# Antibody Fv designs against a Chytriomycetaceae DUF952 domain-containing protein

Target: MTSQFVYKILTTSQWPIDASKAFPTPIDERDNFVHLSTAVQAHRVASLFYSNEKTIIILTIPVANIKEGELVWEAPVHPAPIPGQEAAPPSTELYPHLYGKLTQELIGRVTEVSQNAEGKWEFTLE

Starting Fv, with heavy (HC) and light (LC) chains each numbered sequentially: VH: EVQLQQSGAELVRPGALVKLSCKASGFGSTYHPIHWVKQRPEQGLELIGWIVIANGKTIYDPKFQDKASITADTSSNTAYLQLSSLTSEDTAVYYCARGNRSYLGYWGQGTTLTVSS VL: DIKMTQSPSSMSASLGESVTITCKASRDIEYAISWYQQKPWKSPKTLIYYTNRLADGVPSRFSGSGSGQDYSLTISSLESDDTATYYCLQTYSRLYTFGSGTKLELK

Computed backbone of the complex, before any changes:
Amino acid sequence: MTSQFVYKILTTSQWPIDASKAFPTPIDERDNFVHLSTAVQAHRVASLFYSNEKTIIILTIPVANIKEGELVWEAPVHPAPIPGQEAAPPSTELYPHLYGKLTQELIGRVTEVSQNAEGKWEFTLE
Amino acid sequence: EVQLQQSGAELVRPGALVKLSCKASGFGSTYHPIHWVKQRPEQGLELIGWIVIANGKTIYDPKFQDKASITADTSSNTAYLQLSSLTSEDTAVYYCARGNRSYLGYWGQGTTLTVSS
Amino acid sequence: DIKMTQSPSSMSASLGESVTITCKASRDIEYAISWYQQKPWKSPKTLIYYTNRLADGVPSRFSGSGSGQDYSLTISSLESDDTATYYCLQTYSRLYTFGSGTKLELK
Repeated sequence: MTSQFVYKILTTSQWPIDASKAFPTPIDERDNFVHLSTAVQAHRVASLFYSNEKTIIILTIPVANIKEGELVWEAPVHPAPIPGQEAAPPSTELYPHLYGKLTQELIGRVTEVSQNAEGKWEFTLE
Repeated sequence: EVQLQQSGAELVRPGALVKLSCKASGFGSTYHPIHWVKQRPEQGLELIGWIVIANGKTIYDPKFQDKASITADTSSNTAYLQLSSLTSEDTAVYYCARGNRSYLGYWGQGTTLTVSS
Repeated sequence: DIKMTQSPSSMSASLGESVTITCKASRDIEYAISWYQQKPWKSPKTLIYYTNRLADGVPSRFSGSGSGQDYSLTISSLESDDTATYYCLQTYSRLYTFGSGTKLELK
């Protein structure tokens, strides 16, 4: 059935989320939706876009908490560059996008993770 | 049923002002931008700009900044296009379309505006 | 401002043939292109998005390809219902721009 969860990565300065805002990050504000990830995609996102952070916050969001019609699985707006220089093909991979407000009520779990001594992300998501 | 329903045809004089509407229904979210697109007779498509109904955020193509004003009414889930100082160059079909930065997936039926002296 | 140069501006073709319409962007648009069909007196209909993904309900005889600045739409096994004007659209920038259109007529 069933990826039961989607994930949001934040910097420590972006957590806790600001209840007055719909979108917790500048890229979400740019694109008019909250960028989310699957468990596998979250590792890739951390490596590509959060390598300069020592610590990140990962929000676990049960799909069941998201209002019907607000979670949309779409091609990425811009293909992310992949380290090691292999260009991604035109994407067959879909990413979860929240067309709605990221609120505290959506969040099932908050996980703080730090890069290891080699500067790599090691974490396990459901 | 998901639908973008546009207001009816308009016949107006030069120098006048007109306000066109686009009502979105059946969609699960008001965070998808509503885009306004102009098509002059026998010509191609031009983006005027877009609005996010949920928060009123707008973007305009610079060539329309002094011609067009895009607004929204959250309670009725309706976007508006106001055109001012009308000339014959404004005679066109105006479409609203809902989409994101991947594509424009849903289109209204279009509103014909005729500016006639 | 990203310019989309679409060609040809018009073409005629026979039933069952294959045709290709091209769009060249003034810069790399990273696959952020979609293709639309518009019939007379009708609003545009989405055919292809993100270079090569078919929209719901669109037959597989429509296909898209390309990378960087150069993209194309191919329509195989042409049917009389394919008489229409076709447009590309870049959505790489927040100010979307359309190609100038290609009018396709079946002989």

All structures and binding outcomes here are model predictions, so experiments might show something different.

## CDR-L3 and the heavy-chain loops

Q: Is LC Y92→I predicted to benefit target engagement?

A: No, it is inconsequential. Neither side chain at this CDR-L3 position keeps a steady contact with the target. The starting design remains the parent, the best so far.

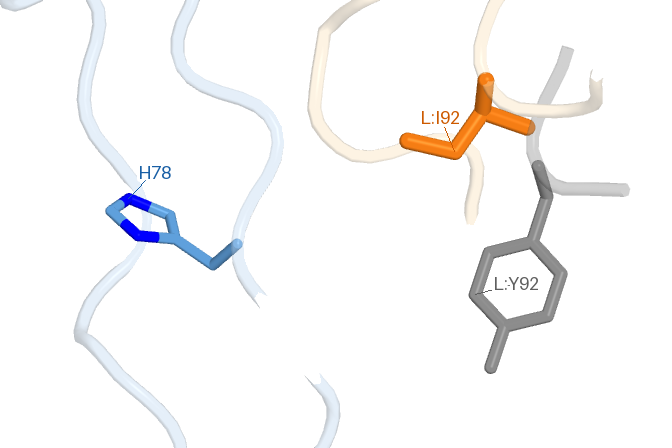
LC Y92→I near target H78, with the old side chain gray, the new one orange and target residues blue. In every panel, a dashed line is a polar contact in that particular model; the text goes by what most predictions agree on, which may be fewer bonds.

Q: Claim: the HC S29→A + HC Y31→T design and the parent bind about equally. True or false?

A: False; predicted binding is far worse, and the parent stays. In CDR-H1, HC S29 rests against target E70 and Y99 and hydrogen-bonds to the Y99 backbone, while HC Y31 lies against target F23, Y99 and G100. The mutations remove a hydroxyl and an aromatic ring together, and no reliable binding geometry emerges. Either loss could be responsible.

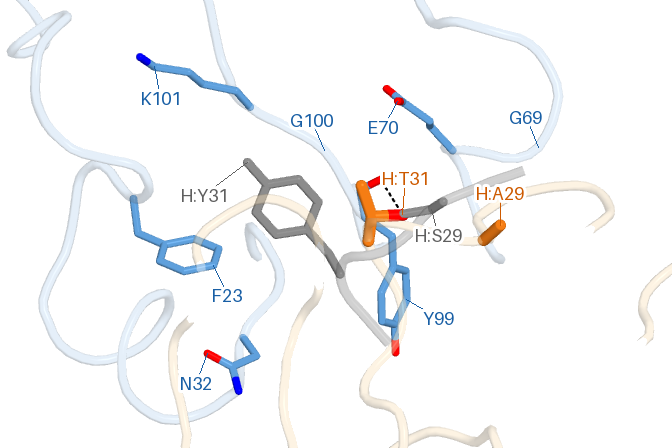
HC S29→A + HC Y31→T with target F23, E70, Y99 and G100.

Q: Imagine the parent with HC H32→I + HC S102→N. How would its affinity compare?

A: Predicted affinity is higher, and this becomes the parent. HC I32 sits against target Y99, as the histidine does. In CDR-H3, HC S102 only grazes target A75 and P76, whereas the longer asparagine contacts target E74 and hydrogen-bonds to the W73 and A75 backbone. HC R101 also gains a bond to the target P76 backbone. The amide is a plausible source of the gain, but neither mutation is tested alone.

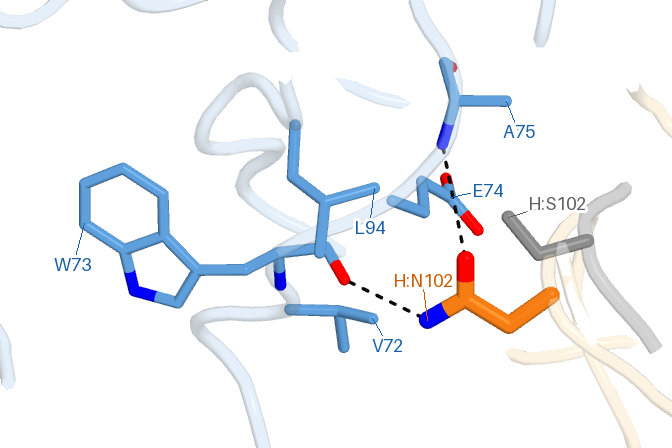
HC S102→N with target W73, E74 and A75, the old binder overlaid on the new pose.

Q: True or false: HC F27→Y + HC Y31→H would cost some binding.

A: True, the model predicts a loss, so the parent stays. HC Y27 reaches target E68, where phenylalanine has no steady contact. HC H31 keeps target Y99 and G100 but loses F23. The smaller ring may cover this patch less well, though the two effects cannot be separated.

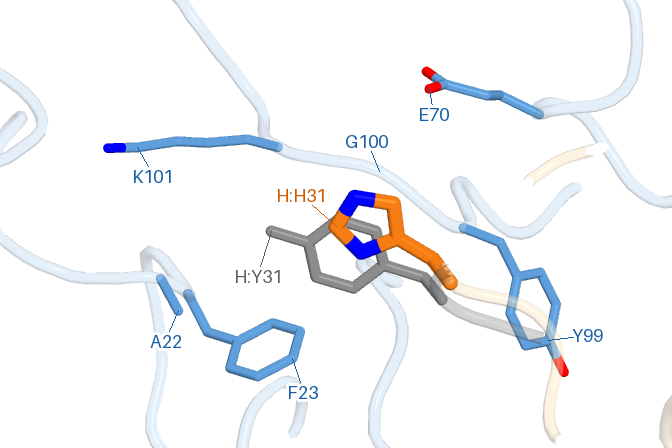
HC Y31→H with target F23, Y99 and G100.

Q: Does HC N100→L hurt binding?

A: Yes, it hurts predicted binding and is dropped. This CDR-H3 position trades contact with target E74 for V72 and Y99. A bulky, nonpolar side chain may fit poorly beside the E74 carboxylate.

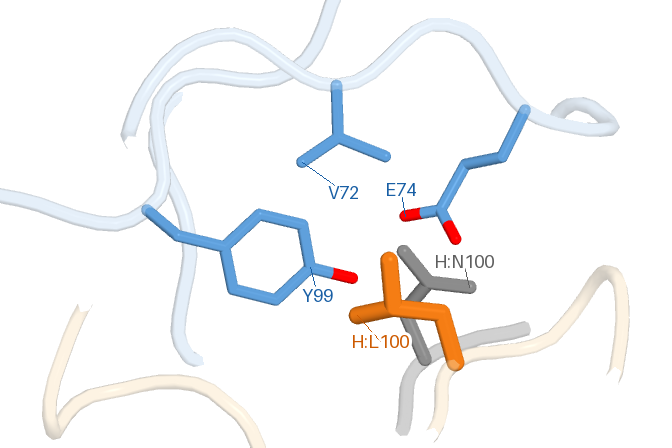
HC N100→L with target V72, E74 and Y99.

## The CDR2 loops and the surface around target E74

Q: Can HC W50→L + LC Y50→T be regarded as beneficial?

A: No, predicted binding hardly changes, and the parent stays. HC W50 only brushes target N32, and leucine has no steady contact. LC Y50 contacts target A75, T92 and L94 and bonds to the S91 backbone; threonine keeps only T92. LC E30 gains contact with target P90, perhaps compensating, but the contacts do not fully explain the tolerance.

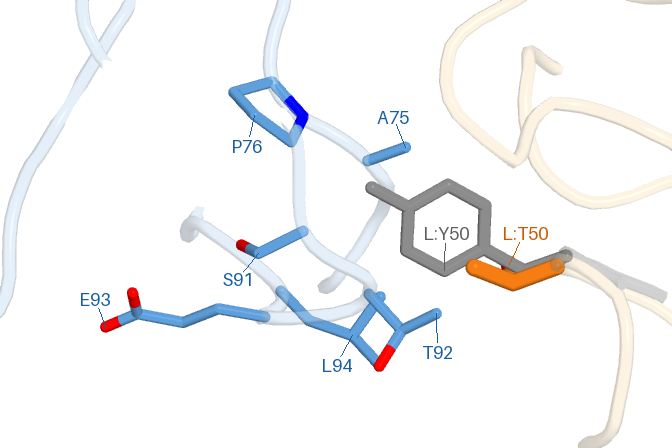
LC Y50→T with target A75, S91, T92 and L94.

Q: Claim: the HC I32→R design binds about as well as the parent. True or false?

A: False; it is predicted to bind worse and is set aside. Arginine keeps target Y99, adds V72 and forms a salt bridge with E74, but the binder shifts. HC R101 gains a salt bridge with target D31 while approaching the like-charged R30. HC S29 loses target E70, and the bonds from HC R101 and HC N102 to the target P76 and W73 backbone disappear. The new charge pairs apparently do not repay this rearrangement.

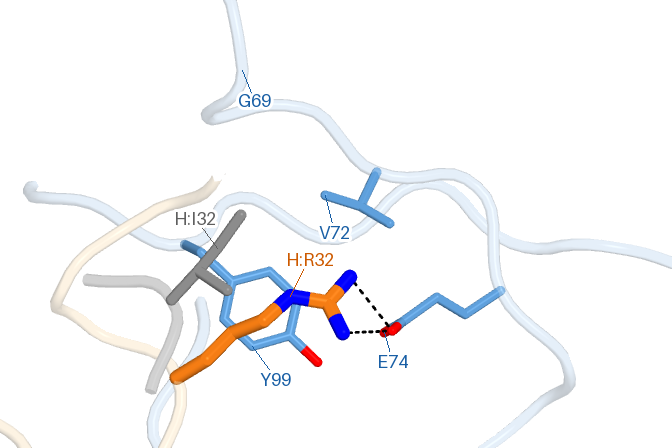
HC I32→R with target V72, E74 and Y99.

Q: Suppose the parent carries HC S29→G + HC N102→H + LC R53→L. How would affinity compare?

A: Predicted affinity is far lower, so the parent stays. All three original residues hydrogen-bond to target backbone: HC S29 to Y99, HC N102 to W73 and A75, and LC R53 to T92. Glycine and leucine have no side-chain donors, and histidine presents its donor differently. The model finds no convincing placement, and no single mutation can be blamed.

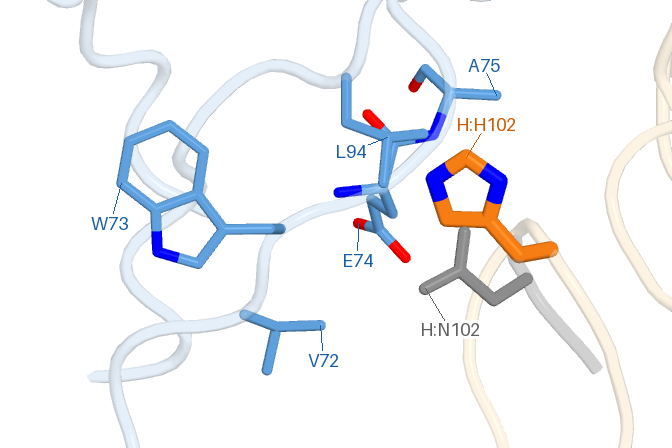
HC N102→H with target W73, E74 and A75, the variant overlaid on the parent's pose.

## The light-chain loops

Q: True or false: LC R94→Q would sacrifice some binding.

A: False; predicted binding is retained, though the parent stays. Both side chains at this CDR-L3 position hydrogen-bond to the target R30 backbone, so that bond does not seem to need a charge. HC R101 loses its bond to target P76.

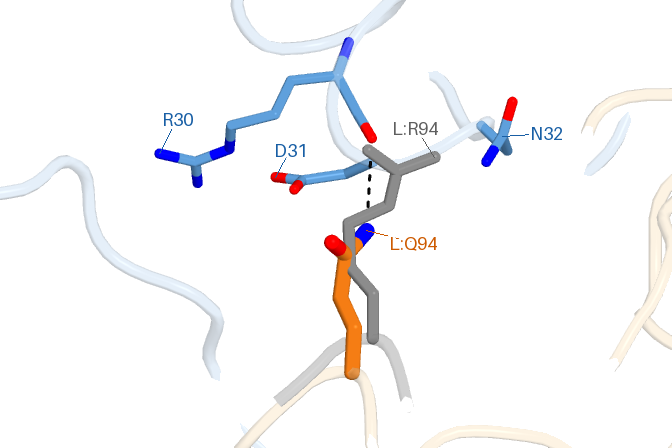
LC R94→Q with target R30, D31 and N32.

Q: Does LC Y31→R weaken binding?

A: No, predicted binding is essentially unchanged, and the parent is kept. The CDR-L1 tyrosine lies against target P90 and S91, while arginine contacts T92 instead. HC N102 loses its bond to target A75. The ring appears dispensable here.

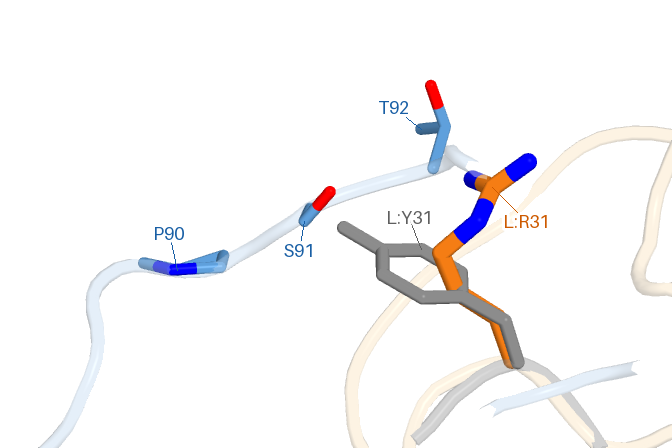
LC Y31→R with target P90, S91 and T92.

## CDR-H1 and the CDR3 loops

Q: Is HC I32→M + HC N100→G + LC T91→V beneficial for engaging the target?

A: Yes, the prediction improves, making this the parent. Flexible, uncharged HC M32 reaches target V72 as well as Y99. HC G100 only skims target E74 and Y99, and LC position 91 has no steady contact before or after.

HC R101 gains a salt bridge with target D31 and contact with F33, and HC N102 settles against target A75. Their bonds to target P76 and W73 are lost, as is LC Y50's contact with target L94. Glycine may let CDR-H3 reseat, but the credit belongs to the three mutations together.

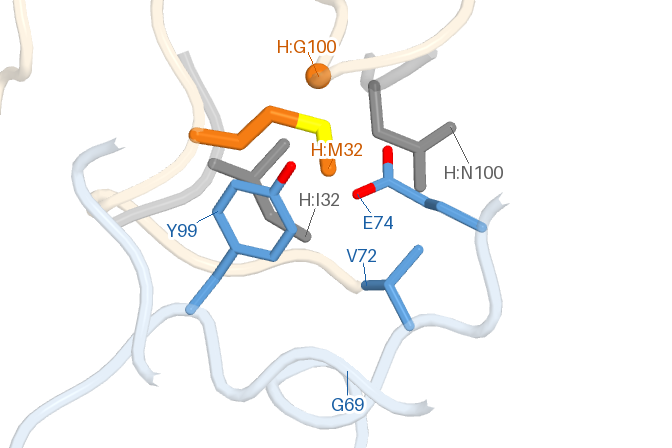
HC I32→M + HC N100→G with target V72, E74 and Y99.

Q: Claim: HC G28→T leaves binding about equal to the parent's. True or false?

A: True, the predictions are about equal, so the parent stays. Glycine has no steady contact, while threonine meets target K67 and E68 and bonds to the E68 backbone. However, HC S29 loses packing against target E70 and Y99, and HC M32 loses target V72. The gains and losses plausibly cancel.

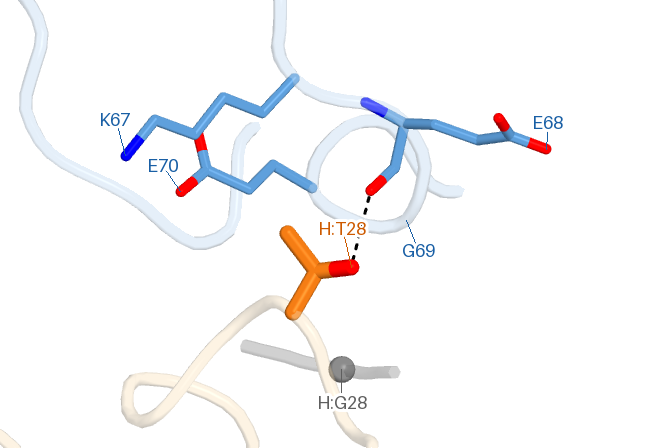
HC G28→T with target K67 and E68, the old binder overlaid on the new pose.

Q: Imagine changing only HC N102→A. How would affinity compare?

A: Predicted affinity is lower, and asparagine stays. It contacts target E74 and A75 and bonds to the A75 backbone, whereas alanine scarcely reaches E74. LC A32 also loses target V77. This single mutation suggests that the asparagine's reach and amide matter.

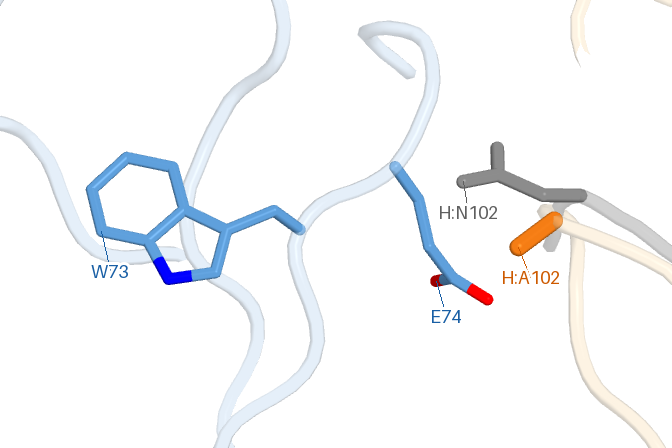
HC N102→A with target W73 and E74, the old binder overlaid on the new pose.

Q: True or false: LC R94→Q would cost the current parent some binding.

A: False; predicted binding improves, and the mutation is carried forward. In this parent, LC R94 only grazes target R30, while glutamine packs against it and bonds to its backbone. Removing a positive charge beside an arginine may help.

LC R53 gains contact with target A75 and a bond to the E93 backbone. Three links are lost: HC M32 to target V72, HC K57's packing on target N32, and HC R101's backbone bond to target E74. The same mutation is neutral in the earlier parent, so its value seems to depend on context.

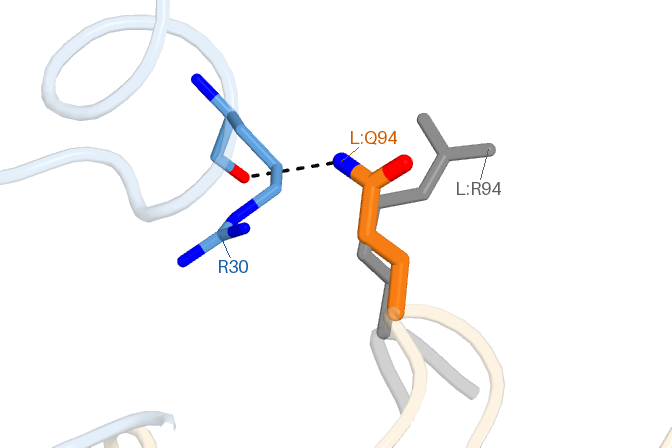
LC R94→Q with target R30.

Q: Does HC G28→R + HC Y31→I hurt binding?

A: Yes, predicted binding falls sharply, with no dependable docking arrangement, and the parent stays. HC G28 lightly touches target K67 through E70, and HC Y31 covers target A22, F23, Y99 and G100. Arginine may crowd the first loop, or isoleucine may fail to replace the flat ring.

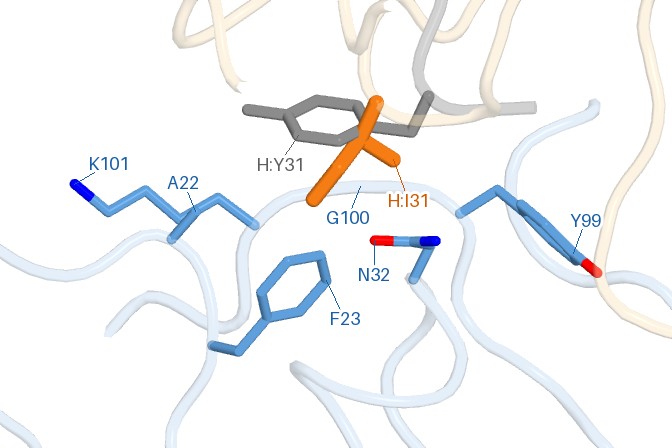
HC Y31→I with target A22, F23, Y99 and G100.

Q: Can HC G28→V + HC S29→K + HC K57→Y be considered beneficial?

A: No, it is predicted to be strongly detrimental and is dropped. HC V28 grazes only target E68. HC K29 just reaches target K67, without serine's E70 contact or Y99 backbone bond. In CDR-H2, HC K57 bonds to target N32 and the E29 backbone, while tyrosine merely brushes N32.

LC Q94 gains a bond to the target E29 backbone, but HC Y31, HC V52 and LC R53 lose links to target A22, N32 and E93, respectively. Losing two polar anchors at once may explain the drop.

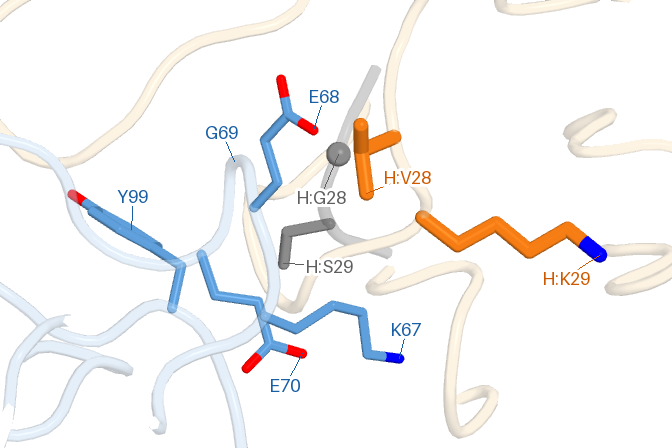
HC G28→V + HC S29→K with target K67, E68, E70 and Y99.

## The whole interface

The best design carries HC H32→M + HC N100→G + HC S102→N + LC T91→V + LC R94→Q. It is predicted to bind far better than the start, with a confidently modelled interface.

Its sequence: VH: EVQLQQSGAELVRPGALVKLSCKASGFGSTYMPIHWVKQRPEQGLELIGWIVIANGKTIYDPKFQDKASITADTSSNTAYLQLSSLTSEDTAVYYCARGGRNYLGYWGQGTTLTVSS VL: DIKMTQSPSSMSASLGESVTITCKASRDIEYAISWYQQKPWKSPKTLIYYTNRLADGVPSRFSGSGSGQDYSLTISSLESDDTATYYCLQVYSQLYTFGSGTKLELK

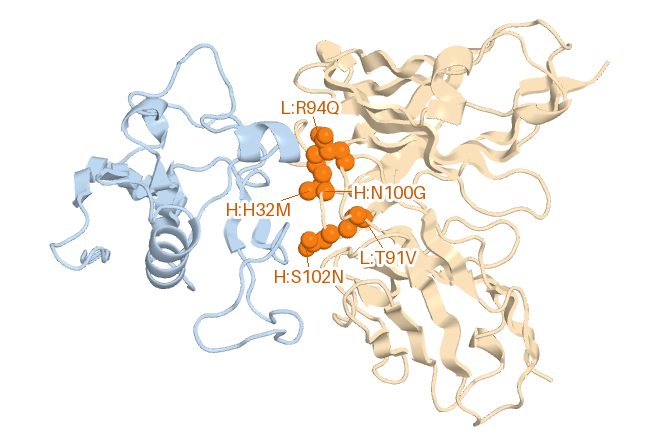
The final complex, with the target pale blue, the binder pale orange and side chains that differ from the start as orange spheres.

Around target F23, E70 and Y99, the predictions favor a small hydrogen-bonding serine at HC 29, tyrosine at HC 31 and an uncharged residue such as methionine at HC 32. Every design replacing HC S29 or HC Y31 fares worse, although each also carries other mutations.

At target E74 and A75, they favor asparagine at HC 102, with glycine at HC 100 as part of a combination. Along target E29 to F33, the best model uses HC K57's hydrogen bonds, HC R101's salt bridge to D31 and a neutral amide at LC 94. LC R53 bonds to the target S91 and E93 backbone, while the nearby LC Y31 and LC Y50 tolerate the replacements tried.

The predictions argue against arginine at HC 32, leucine at HC 100, alanine at HC 102, and replacing several hydrogen-bonding anchors at once.